Researcher: The target is a HicB-like antitoxin domain protein from Candidatus Curtissbacteria. The site is a helical stretch with neighbouring strand and loop residues, and the binder is an antibody Fv.

Target sequence: MLPKISLKDKYKLPDKLKVLIIKSKSGGLTAKLVDYPGCITHAQSMGELIENLNDAVLTYFEVPRNEAVMADFVYAPTQPTLRLKIKPKEKPNIFVPVFPTYSHA

Starting Fv: VH: QVQLQQSGAELVKPGASVKLSCKASGYTSTSYRMNWVRQRPEQGLEWIGWISPASGVTQYNEKFKGKATLTTDTSSSTAYMQLSRLTSEDSAVYFCARSYLLSSFDYWGQGTLVTVSA VL: DIVMTQSPATLSVTPGDRVSLSCRASQSIGSILHWYQQKSHESPRLLIKYVAYHESGIPSRFSGSGSGSDFTLSINSVEPEDVGVYYCQNTVRPPYTFGAGTKLELK

The two are predicted to dock like this:
């Protein structure tokens, strides 16, 4: 039985994330949320970055760990290729929640 | 360094039960689900279920309800799977695998061979 | 249950070949699709998560594409070390089903 209120609604998590991804000189990646200063994470690959970003969002919005593991969605990129911020005006990458029961556009 | 160390091979008789273990290290085990996967000889991968060490909540593939029981001991960072009323169809390699939310299984244990033989 | 259908069952190749492995879901799974490689006598290894994103340490010759219900893993120049079985998996909702696998072997 699915819960009546999704974790996203309970903790008022964003409908979309605007994510700047910066390649560090050491070879790692840093993701920063445009609209949520201080929500920053690091990874060694784009695949790891997606998971670390989801964890950073849940932490930033103070979702308890025992509830976070029950999340019924994951933030995923809207396009197949993520852009690195090379230029000052580079547009952010868009991530949206993907729910297992329903498709989102 | 993330590691999932599984218990050793089991040789058991039909009708018996066996309890397999998966010890996690190198990460905060209460932040992830622990999944169990069966691979029978010359066959593909079958998801059995997962358990959350943080809450004790489990979810099972309906195919394995009544066969598999998942538990954890958070103090030792160890997940367990008990397999009941074993038959020859249960002879397989059993893997534990870590996952975060709806994500992929990023780290796998080495597998435990269970052989059920008369 | 979401059924994951992989084709071909076996793919015989020569090193240097460009190959494509197909995975089709019986229902839309959006981008919640992952690829694994399993070599003989080893545990599965995560290659690509969320259709197209490499796990750490995965060679760039592997790439993934697709969305919804139709997905492809490509190897742009097969190496002998790529021999093994490749599985796709959905994690949209339980059961988290795998495809039956595509065996990649050398001619």
């Amino acid at each position: 039985m699915l819960p009546k209120i999704s974790l996203k609604d309970k903790y008022k998590l964003p409908d979309k994330l605007k994510v700047l991804i910066i390649k560090s000189k050491s070879g790692g990646l840093t993701a920063k949320l445009v609209d949520y200063p201080g929500c920053i994470t690091h990874a060694q690959s784009m695949g790891e970055l997606i998971e670390n970003l989801n964890d950073a969002v849940l932490t930033y919005f103070e979702v308890p760990r025992n509830e976070a593991v029950m999340a019924d969605f994951v933030y995923a990129p809207t396009q197949p290729t993520l852009r690195l911020k090379i230029k000052p005006k580079e547009k952010p990458n868009i991530f949206v929640p993907v729910f297992p029961t329903y498709s989102h556009a | 360094q993330v590691q999932l160390q599984q218990s050793g091979a089991e040789l058991v008789k039909p009708g018996a039960s066996v309890k397999l273990s998966c010890k996690a290290s190198g990460y905060t085990s209460t932040s992830y689900r622990m999944n169990w996967v069966r691979q029978r000889p010359e066959q593909g991968l079958e998801w059995i279920g997962w358990i959350s060490p943080a809450s004790g909540v489990t979810q099972y593939n309906e195919k394995f309800k009544g066969k598999a029981t998942l538990t954890t001991d958070t103090s030792s960072s160890t997940a367990y799977m008990q397999l009941s009323r074993l038959t020859s169809e249960d002879s397989a390699v059993y893997f534990c695998a870590r996952s975060y939310l709806l994500s992929s299984f990023d780290y796998w244990g080495q597998g435990t061979l269970v052989t059920v033989s008369a | 249950d979401i059924v994951m259908t992989q084709s071909p069952a076996t793919l015989s190749v020569t090193p240097g070949d460009r190959v494509s492995l197909s995975c089709r879901a019986s229902q839309s799974i959006g981008s919640i699709l992952h690829w694994y490689q399993q070599k003989s006598h080893e545990s599965p290894r995560l290659l690509i998560k969320y259709v197209a994103y490499h796990e750490s340490g995965i060679p760039s010759r592997f790439s993934g594409s697709g969305s919804g219900s139709d997905f492809t893993l490509s190897i742009n120049s097969v190496e002998p070390e790529d021999v093994g079985v490749y599985y796709c998996q959905n994690t949209v909702r339980p059961p988290y089903t795998f495809g039956a696998g595509t065996k990649l072997e050398l001619k």

Modeller: Every structure and binding outcome here is computed, and none comes from an assay. HC and LC mark the binder's heavy and light chains, each numbered sequentially rather than by an antibody scheme.

Researcher: Take HC S31→T + R33→G + Y100→L. The original residues hydrogen-bond to target R65, the V69 backbone and D55, respectively. True or false: this mutant is predicted to outperform the starting design.

Modeller: False, it would underperform. No reliable pose emerges. Losing the long arginine and the aromatic ring may leave the heavy chain poorly anchored.

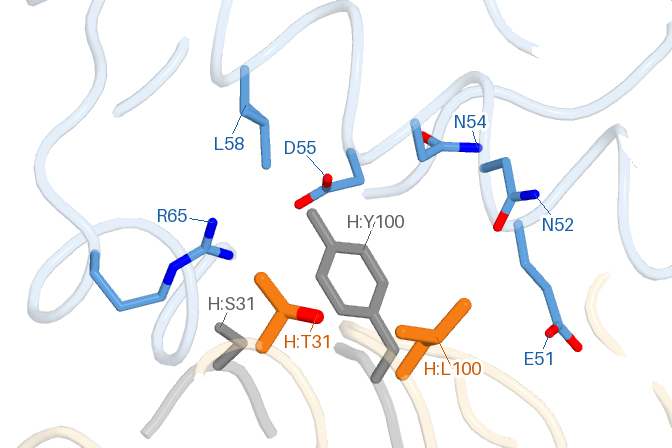
HC Y100→L + S31→T near target D55 and R65, with old side chains gray, new ones orange and target residues blue. The close-ups each come from a single predicted structure, whose polar contacts are dashed; the text counts only contacts that most of the models share.

Researcher: In HC S55→T + LC Y53→L, the serine grazes target N66, while the tyrosine lies against target M46, I50, P77 and L82 and hydrogen-bonds to nearby backbone. Does this strengthen or weaken the predicted complex?

Modeller: It weakens it, and placement becomes uncertain. Leucine may cover that hydrophobic patch less well than a flat ring.

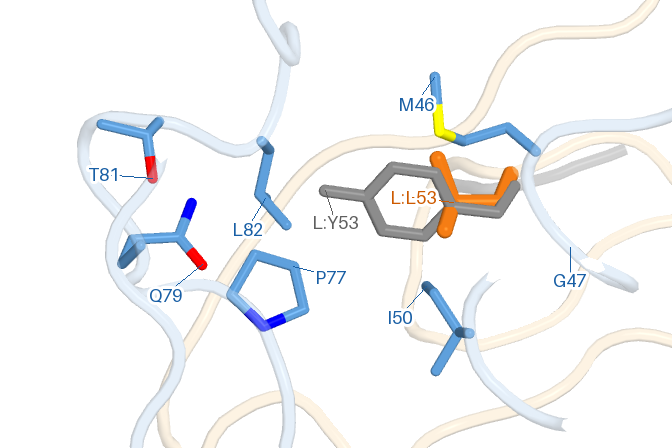
LC Y53→L beside target M46, I50, P77 and L82.

Researcher: Consider HC Y100→F + LC K49→R. The tyrosine hydrogen-bonds to target D55, and the lysine forms a salt bridge with target E51. What is the predicted effect on binding?

Modeller: Improvement, so this becomes the running best. HC F100 rests against target E51, N54, D55 and L58, suggesting that the hydroxyl is dispensable. LC R49 keeps the salt bridge and adds a hydrogen bond to the target G47 backbone. Either could explain the gain.

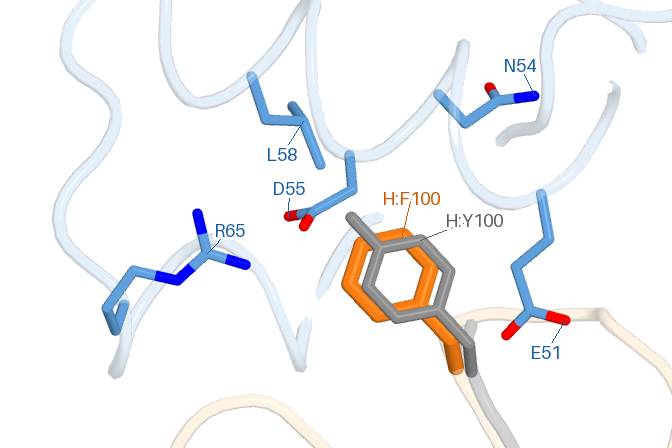
HC Y100→F among target E51, N54, D55 and L58.

Researcher: Next is HC F100→M + LC I32→M + LC Y50→K. The phenylalanine lies along that helix, the isoleucine touches target V98, and the tyrosine covers target I50 and V74. Is it true that this would outperform the running best?

Modeller: No, it is predicted to underperform, with no dependable pose. Flexible chains replace firmer shapes, and lysine probably suits those nonpolar neighbours poorly.

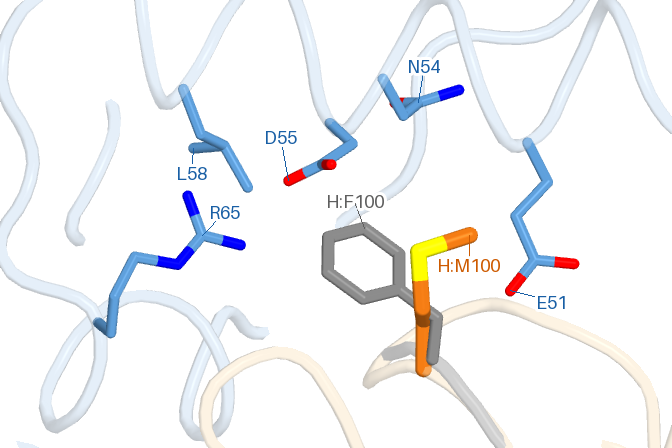
HC F100→M near target D55 and L58, overlaid on the earlier design's pose.

Researcher: LC R49→S + Y50→H + Y53→V changes the partner of target E51 and both tyrosines around target I50. Is the modelled complex stronger or weaker?

Modeller: Much weaker, and its arrangement is unresolved. Serine cannot form the salt bridge and the other replacements offer less hydrophobic surface, so the losses probably compound.

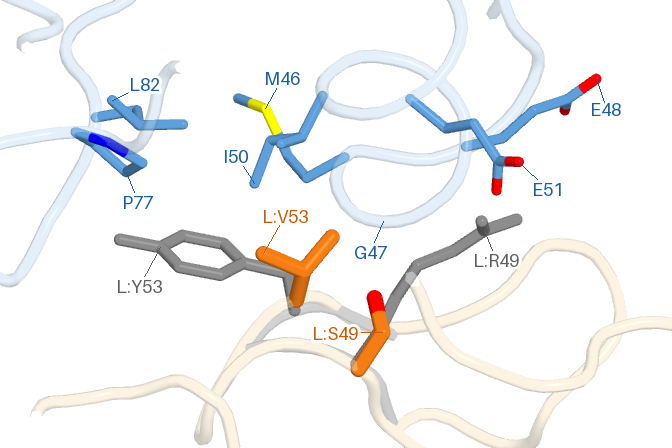
LC Y53→V + R49→S near target I50 and E51, overlaid on the earlier design's pose.

Researcher: In HC S31→E + HC F100→S + LC H54→Y, the serine hydrogen-bonds to target R65, the phenylalanine spans target E51 to L58, and the histidine's backbone bonds to target S45 and G47. A verdict on the predicted effect?

Modeller: Decline, and a steep one. No pose is trustworthy. Removing the ring sacrifices packing, and target D55 may repel the glutamate.

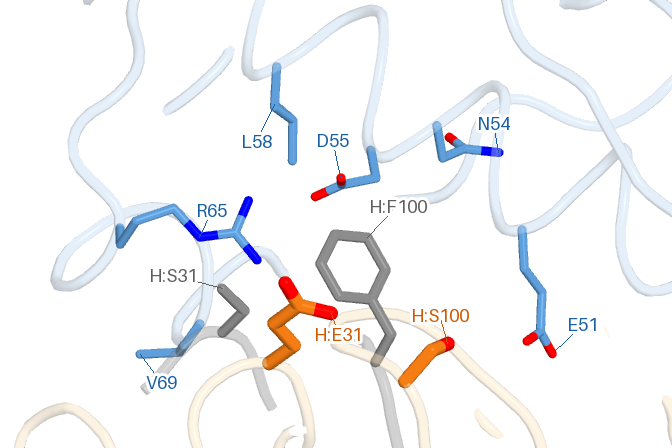
HC F100→S + S31→E near target D55, L58 and R65.

Researcher: Take HC S31→R + HC Y32→A + LC Y50→R. These currently bond to target R65, brush target V69, and cover target I50 and V74, respectively. True or false: predicted binding beats the running best.

Modeller: False, it falls far short, with no settled placement. Putting a charge against the hydrophobic I50 and V74 of the target is one plausible cost.

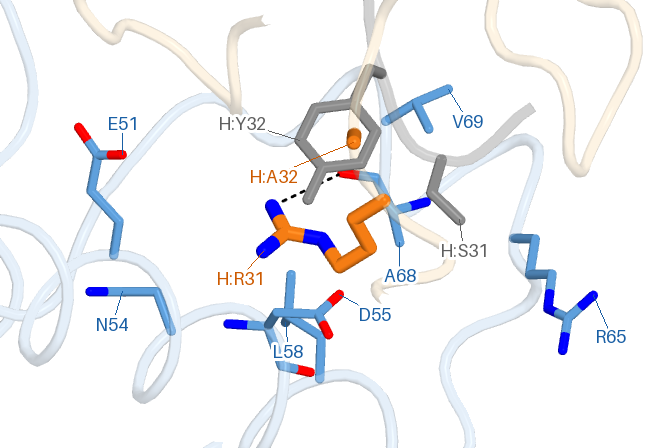
HC S31→R + Y32→A near target D55, R65 and V69.

Researcher: In HC L101→T + LC Y53→D, the leucine touches target L58, V69 and A71, and the tyrosine occupies the patch around target M46. Does that strengthen or weaken the predicted complex?

Modeller: It weakens it greatly, leaving no credible pose. Both hydrophobic patches receive smaller, more polar partners, and burying aspartate is likely to be especially costly.

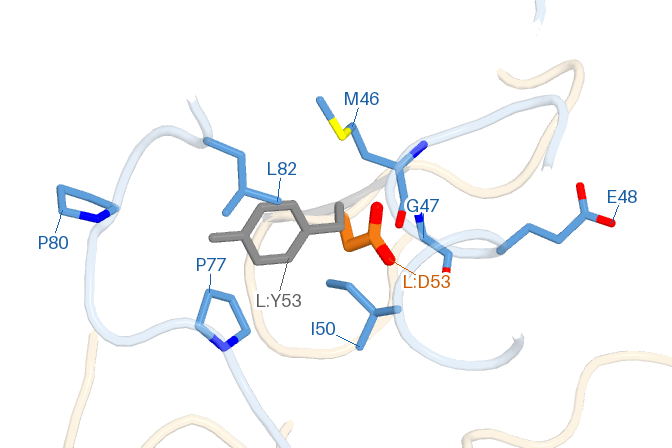
LC Y53→D near target M46, I50 and L82, overlaid on the earlier design's pose.

Researcher: HC A54→T + L101→W changes an alanine touching target N66 and that same leucine. What is the predicted consequence?

Modeller: None to speak of, so the running best stays. HC W101 additionally reaches target N54, D55 and A68, but HC T54 has no steady contact and HC F100 loses target L58. The gains and losses may cancel.

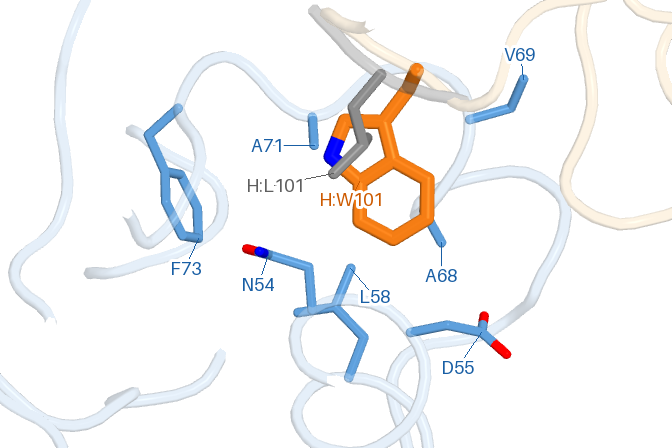
HC L101→W among target N54, D55, L58 and V69.

Researcher: In HC L102→P + S104→A, the leucine touches target D72, F73 and P100, while the serine has no steady partner. Would this outperform the running best?

Modeller: Yes, it is predicted to, and both substitutions carry forward. HC P102 retains target D72 and F73, HC A104 makes no stable contact, and HC S103 loses its hydrogen bond to target E51. Despite small gains elsewhere, the contacts don't explain the result. Proline may stiffen the loop.

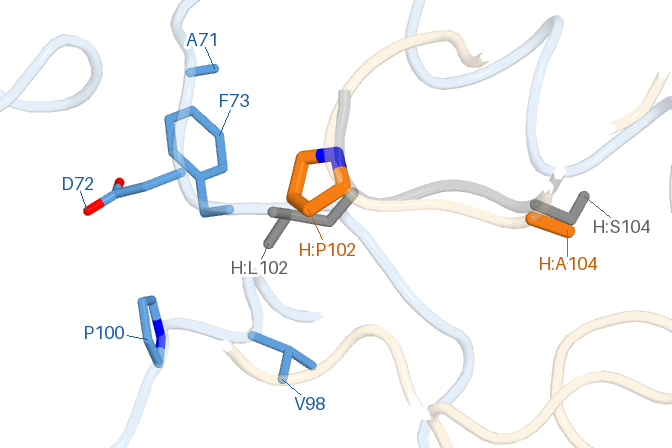
HC L102→P + S104→A near target D72, F73 and P100.

Researcher: Now HC S31→R + P102→N. The serine only skims target R65 and V69 at this point, and the proline rests on target D72 and F73. Is predicted binding strengthened or weakened?

Modeller: Weakened. HC R31 forms a salt bridge with target D55, but HC N102 makes only glancing contact, and packing on target N54, L58 and N66 is lost. The arginine may displace its neighbours.

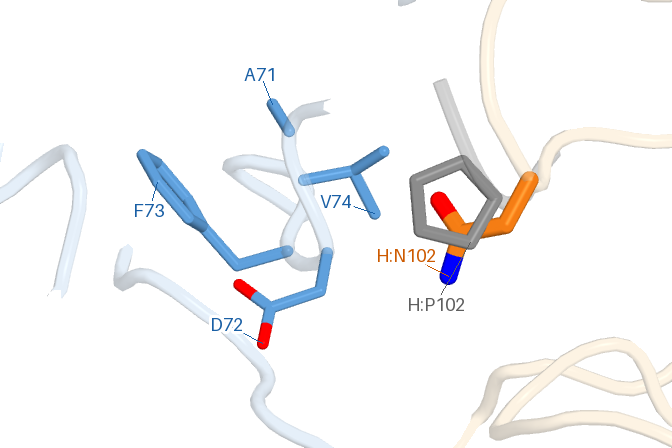
HC P102→N beside target D72, F73 and V74.

Researcher: HC S31→R + LC R49→K changes that lightly engaged serine and the arginine bonded to target G47 and E51. A verdict on the predicted effect?

Modeller: Decline. LC K49 keeps both bonds, and HC R31 bonds to target D55 and N52. Yet the same packing disappears as in the previous mutant, which points to the shared arginine. A new salt bridge need not repay what it disturbs.

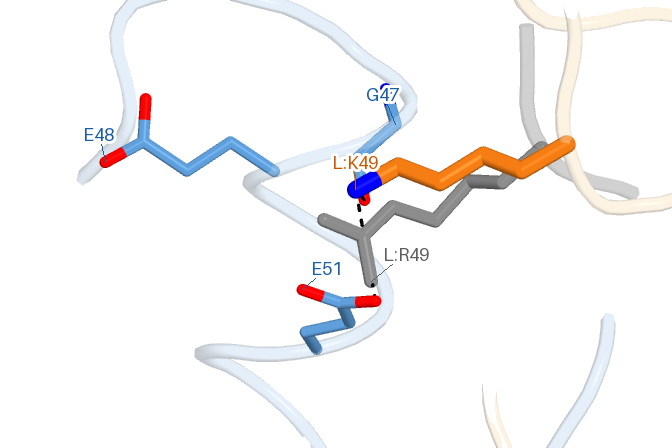
LC R49→K beside target G47, E48 and E51.

Researcher: Consider HC R33→Y + LC V92→F + LC Y96→R. The arginine bonds to the backbone of target V69 and A71, the valine grazes target P100, and the tyrosine has no steady contact. True or false: this is predicted to outperform the running best.

Modeller: True, and it takes over. HC Y33 lies on target V69 and hydrogen-bonds to N66. LC F92 covers target V98, F99 and P100, and LC R96 pairs with target D72. HC S55 also gains a bond to target N66. Engaging underused surface probably helps, though no single substitution can be credited.

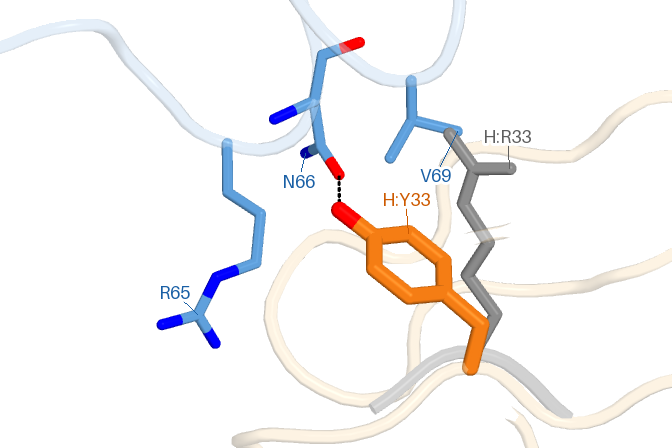
HC R33→Y near target R65, N66 and V69, with the old binder overlaid on the new pose.

Researcher: In LC G30→D + R49→K, the glycine has no steady contact, while the arginine sits on target G47 and pairs with E51. Does the modelled complex strengthen or weaken?

Modeller: It strengthens, and both are kept. LC D30 touches target V98, LC K49 preserves the salt bridge, and HC S31 now hydrogen-bonds to target D55 and R65. Either positive residue seems workable at LC 49, so the gain may reflect a subtle repositioning.

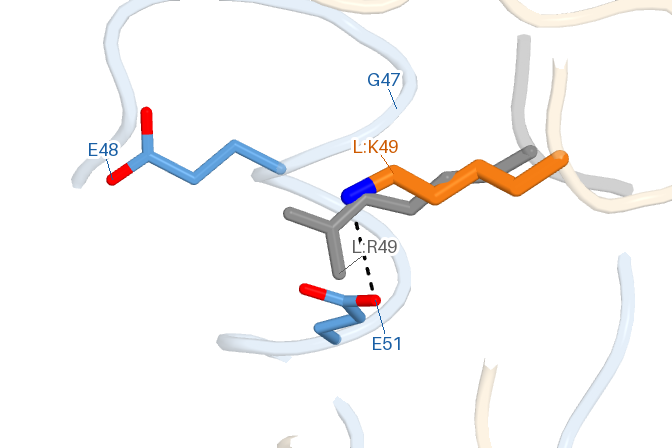
LC R49→K beside target G47, E48 and E51.

Researcher: Next is HC F100→I + L101→F. The phenylalanine rests on target E51 and D55, and the leucine nestles among target N54, D55, L58, R65 and V69. What is predicted for binding?

Modeller: Decline, a large one. HC I100 keeps only target E51, HC F101 keeps only target L58, and HC S31 loses its hydrogen bonds. Since tryptophan was tolerated at HC 101 earlier, bulk alone is an unlikely cause. The pair probably fits the helix poorly.

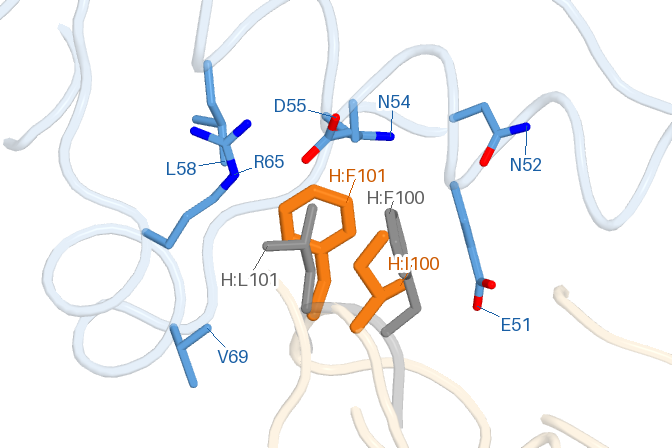
HC L101→F + F100→I near target E51, D55 and L58.

Researcher: In LC Y50→N + H54→L + F92→L, the tyrosine covers target I50 and V74, the histidine now has no steady partner, and the phenylalanine spans target V98 to P100. Would this beat the running best?

Modeller: No, it is predicted to do far worse, and no convincing pose appears. Every mutant replacing LC Y50 has lost ground, which suggests its ring matters, though it never changes alone.

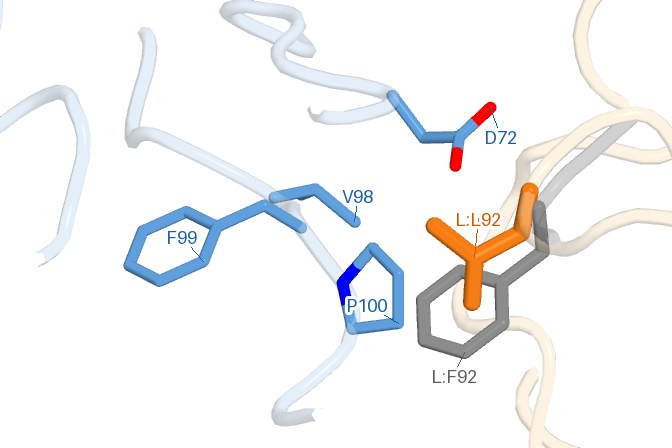
LC F92→L near target V98, F99 and P100, overlaid on the earlier design's pose.

Researcher: Take HC P102→N + LC Y53→F + LC F92→I. The proline touches target V69 and D72, the tyrosine fills the patch around target M46 while bonding to the Q79 and P80 backbone, and the phenylalanine covers target V98 to P100. Is the predicted complex stronger or weaker?

Modeller: Stronger, so these carry forward. HC N102 hydrogen-bonds to the target F73 backbone. LC F53 gives up its hydrogen bonds but packs on target M46, G47, I50, L82 and L84, suggesting that the ring matters more than the hydroxyl. HC Y33 and S52 gain bonds around target R65 and N66, perhaps offsetting the faint contact of LC I92 and the lost salt bridge of LC R96.

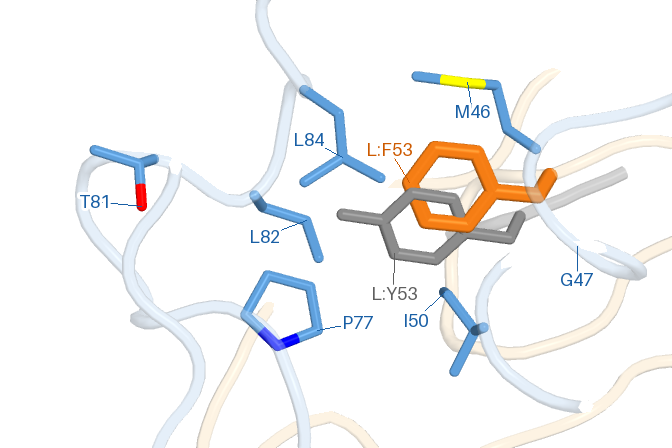
LC Y53→F among target M46, I50, L82 and L84.

Researcher: Which design is best overall?

Modeller: That last mutant, which is predicted to bind far better than the start and has a confidently modelled interface. It carries HC R33→Y + Y100→F + L102→N + S104→A and LC G30→D + Y53→F + V92→I + Y96→R.

Final Fv: VH: QVQLQQSGAELVKPGASVKLSCKASGYTSTSYYMNWVRQRPEQGLEWIGWISPASGVTQYNEKFKGKATLTTDTSSSTAYMQLSRLTSEDSAVYFCARSFLNSAFDYWGQGTLVTVSA VL: DIVMTQSPATLSVTPGDRVSLSCRASQSIDSILHWYQQKSHESPRLLIKYVAFHESGIPSRFSGSGSGSDFTLSINSVEPEDVGVYYCQNTIRPPRTFGAGTKLELK

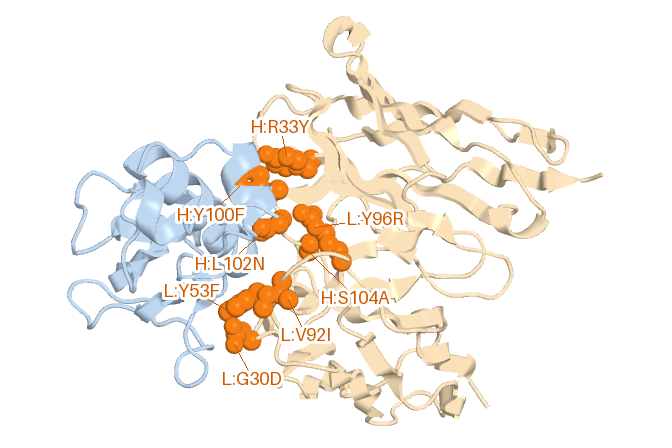
The whole final complex, with the target pale blue, the binder pale orange and side chains differing from the start as orange spheres.

Researcher: What does this target want from a binder?

Modeller: The predictions favor aromatic rings at LC 50 and 53 over the hydrophobic patch around target M46, I50 and L82, with lysine or arginine at LC 49 facing target E51. Along the helix bearing target D55 and L58, they favor phenylalanine at HC 100 beside leucine at HC 101.

Around these anchors, they favor a small serine at HC 31, tyrosine at HC 33 against target N66 and V69, and serines at HC 52 and 55 bonding to N66. HC W50 covers target V69 and M70, while HC 102 accommodates proline or a backbone-bonding asparagine.

Most substitutions come in groups, so these individual preferences are inferences. The predictions argue against replacing the rings at LC 50, LC 53 or HC 100 with aliphatic or polar side chains, putting charges on the hydrophobic patch, or placing arginine at HC 31 for the sake of a salt bridge.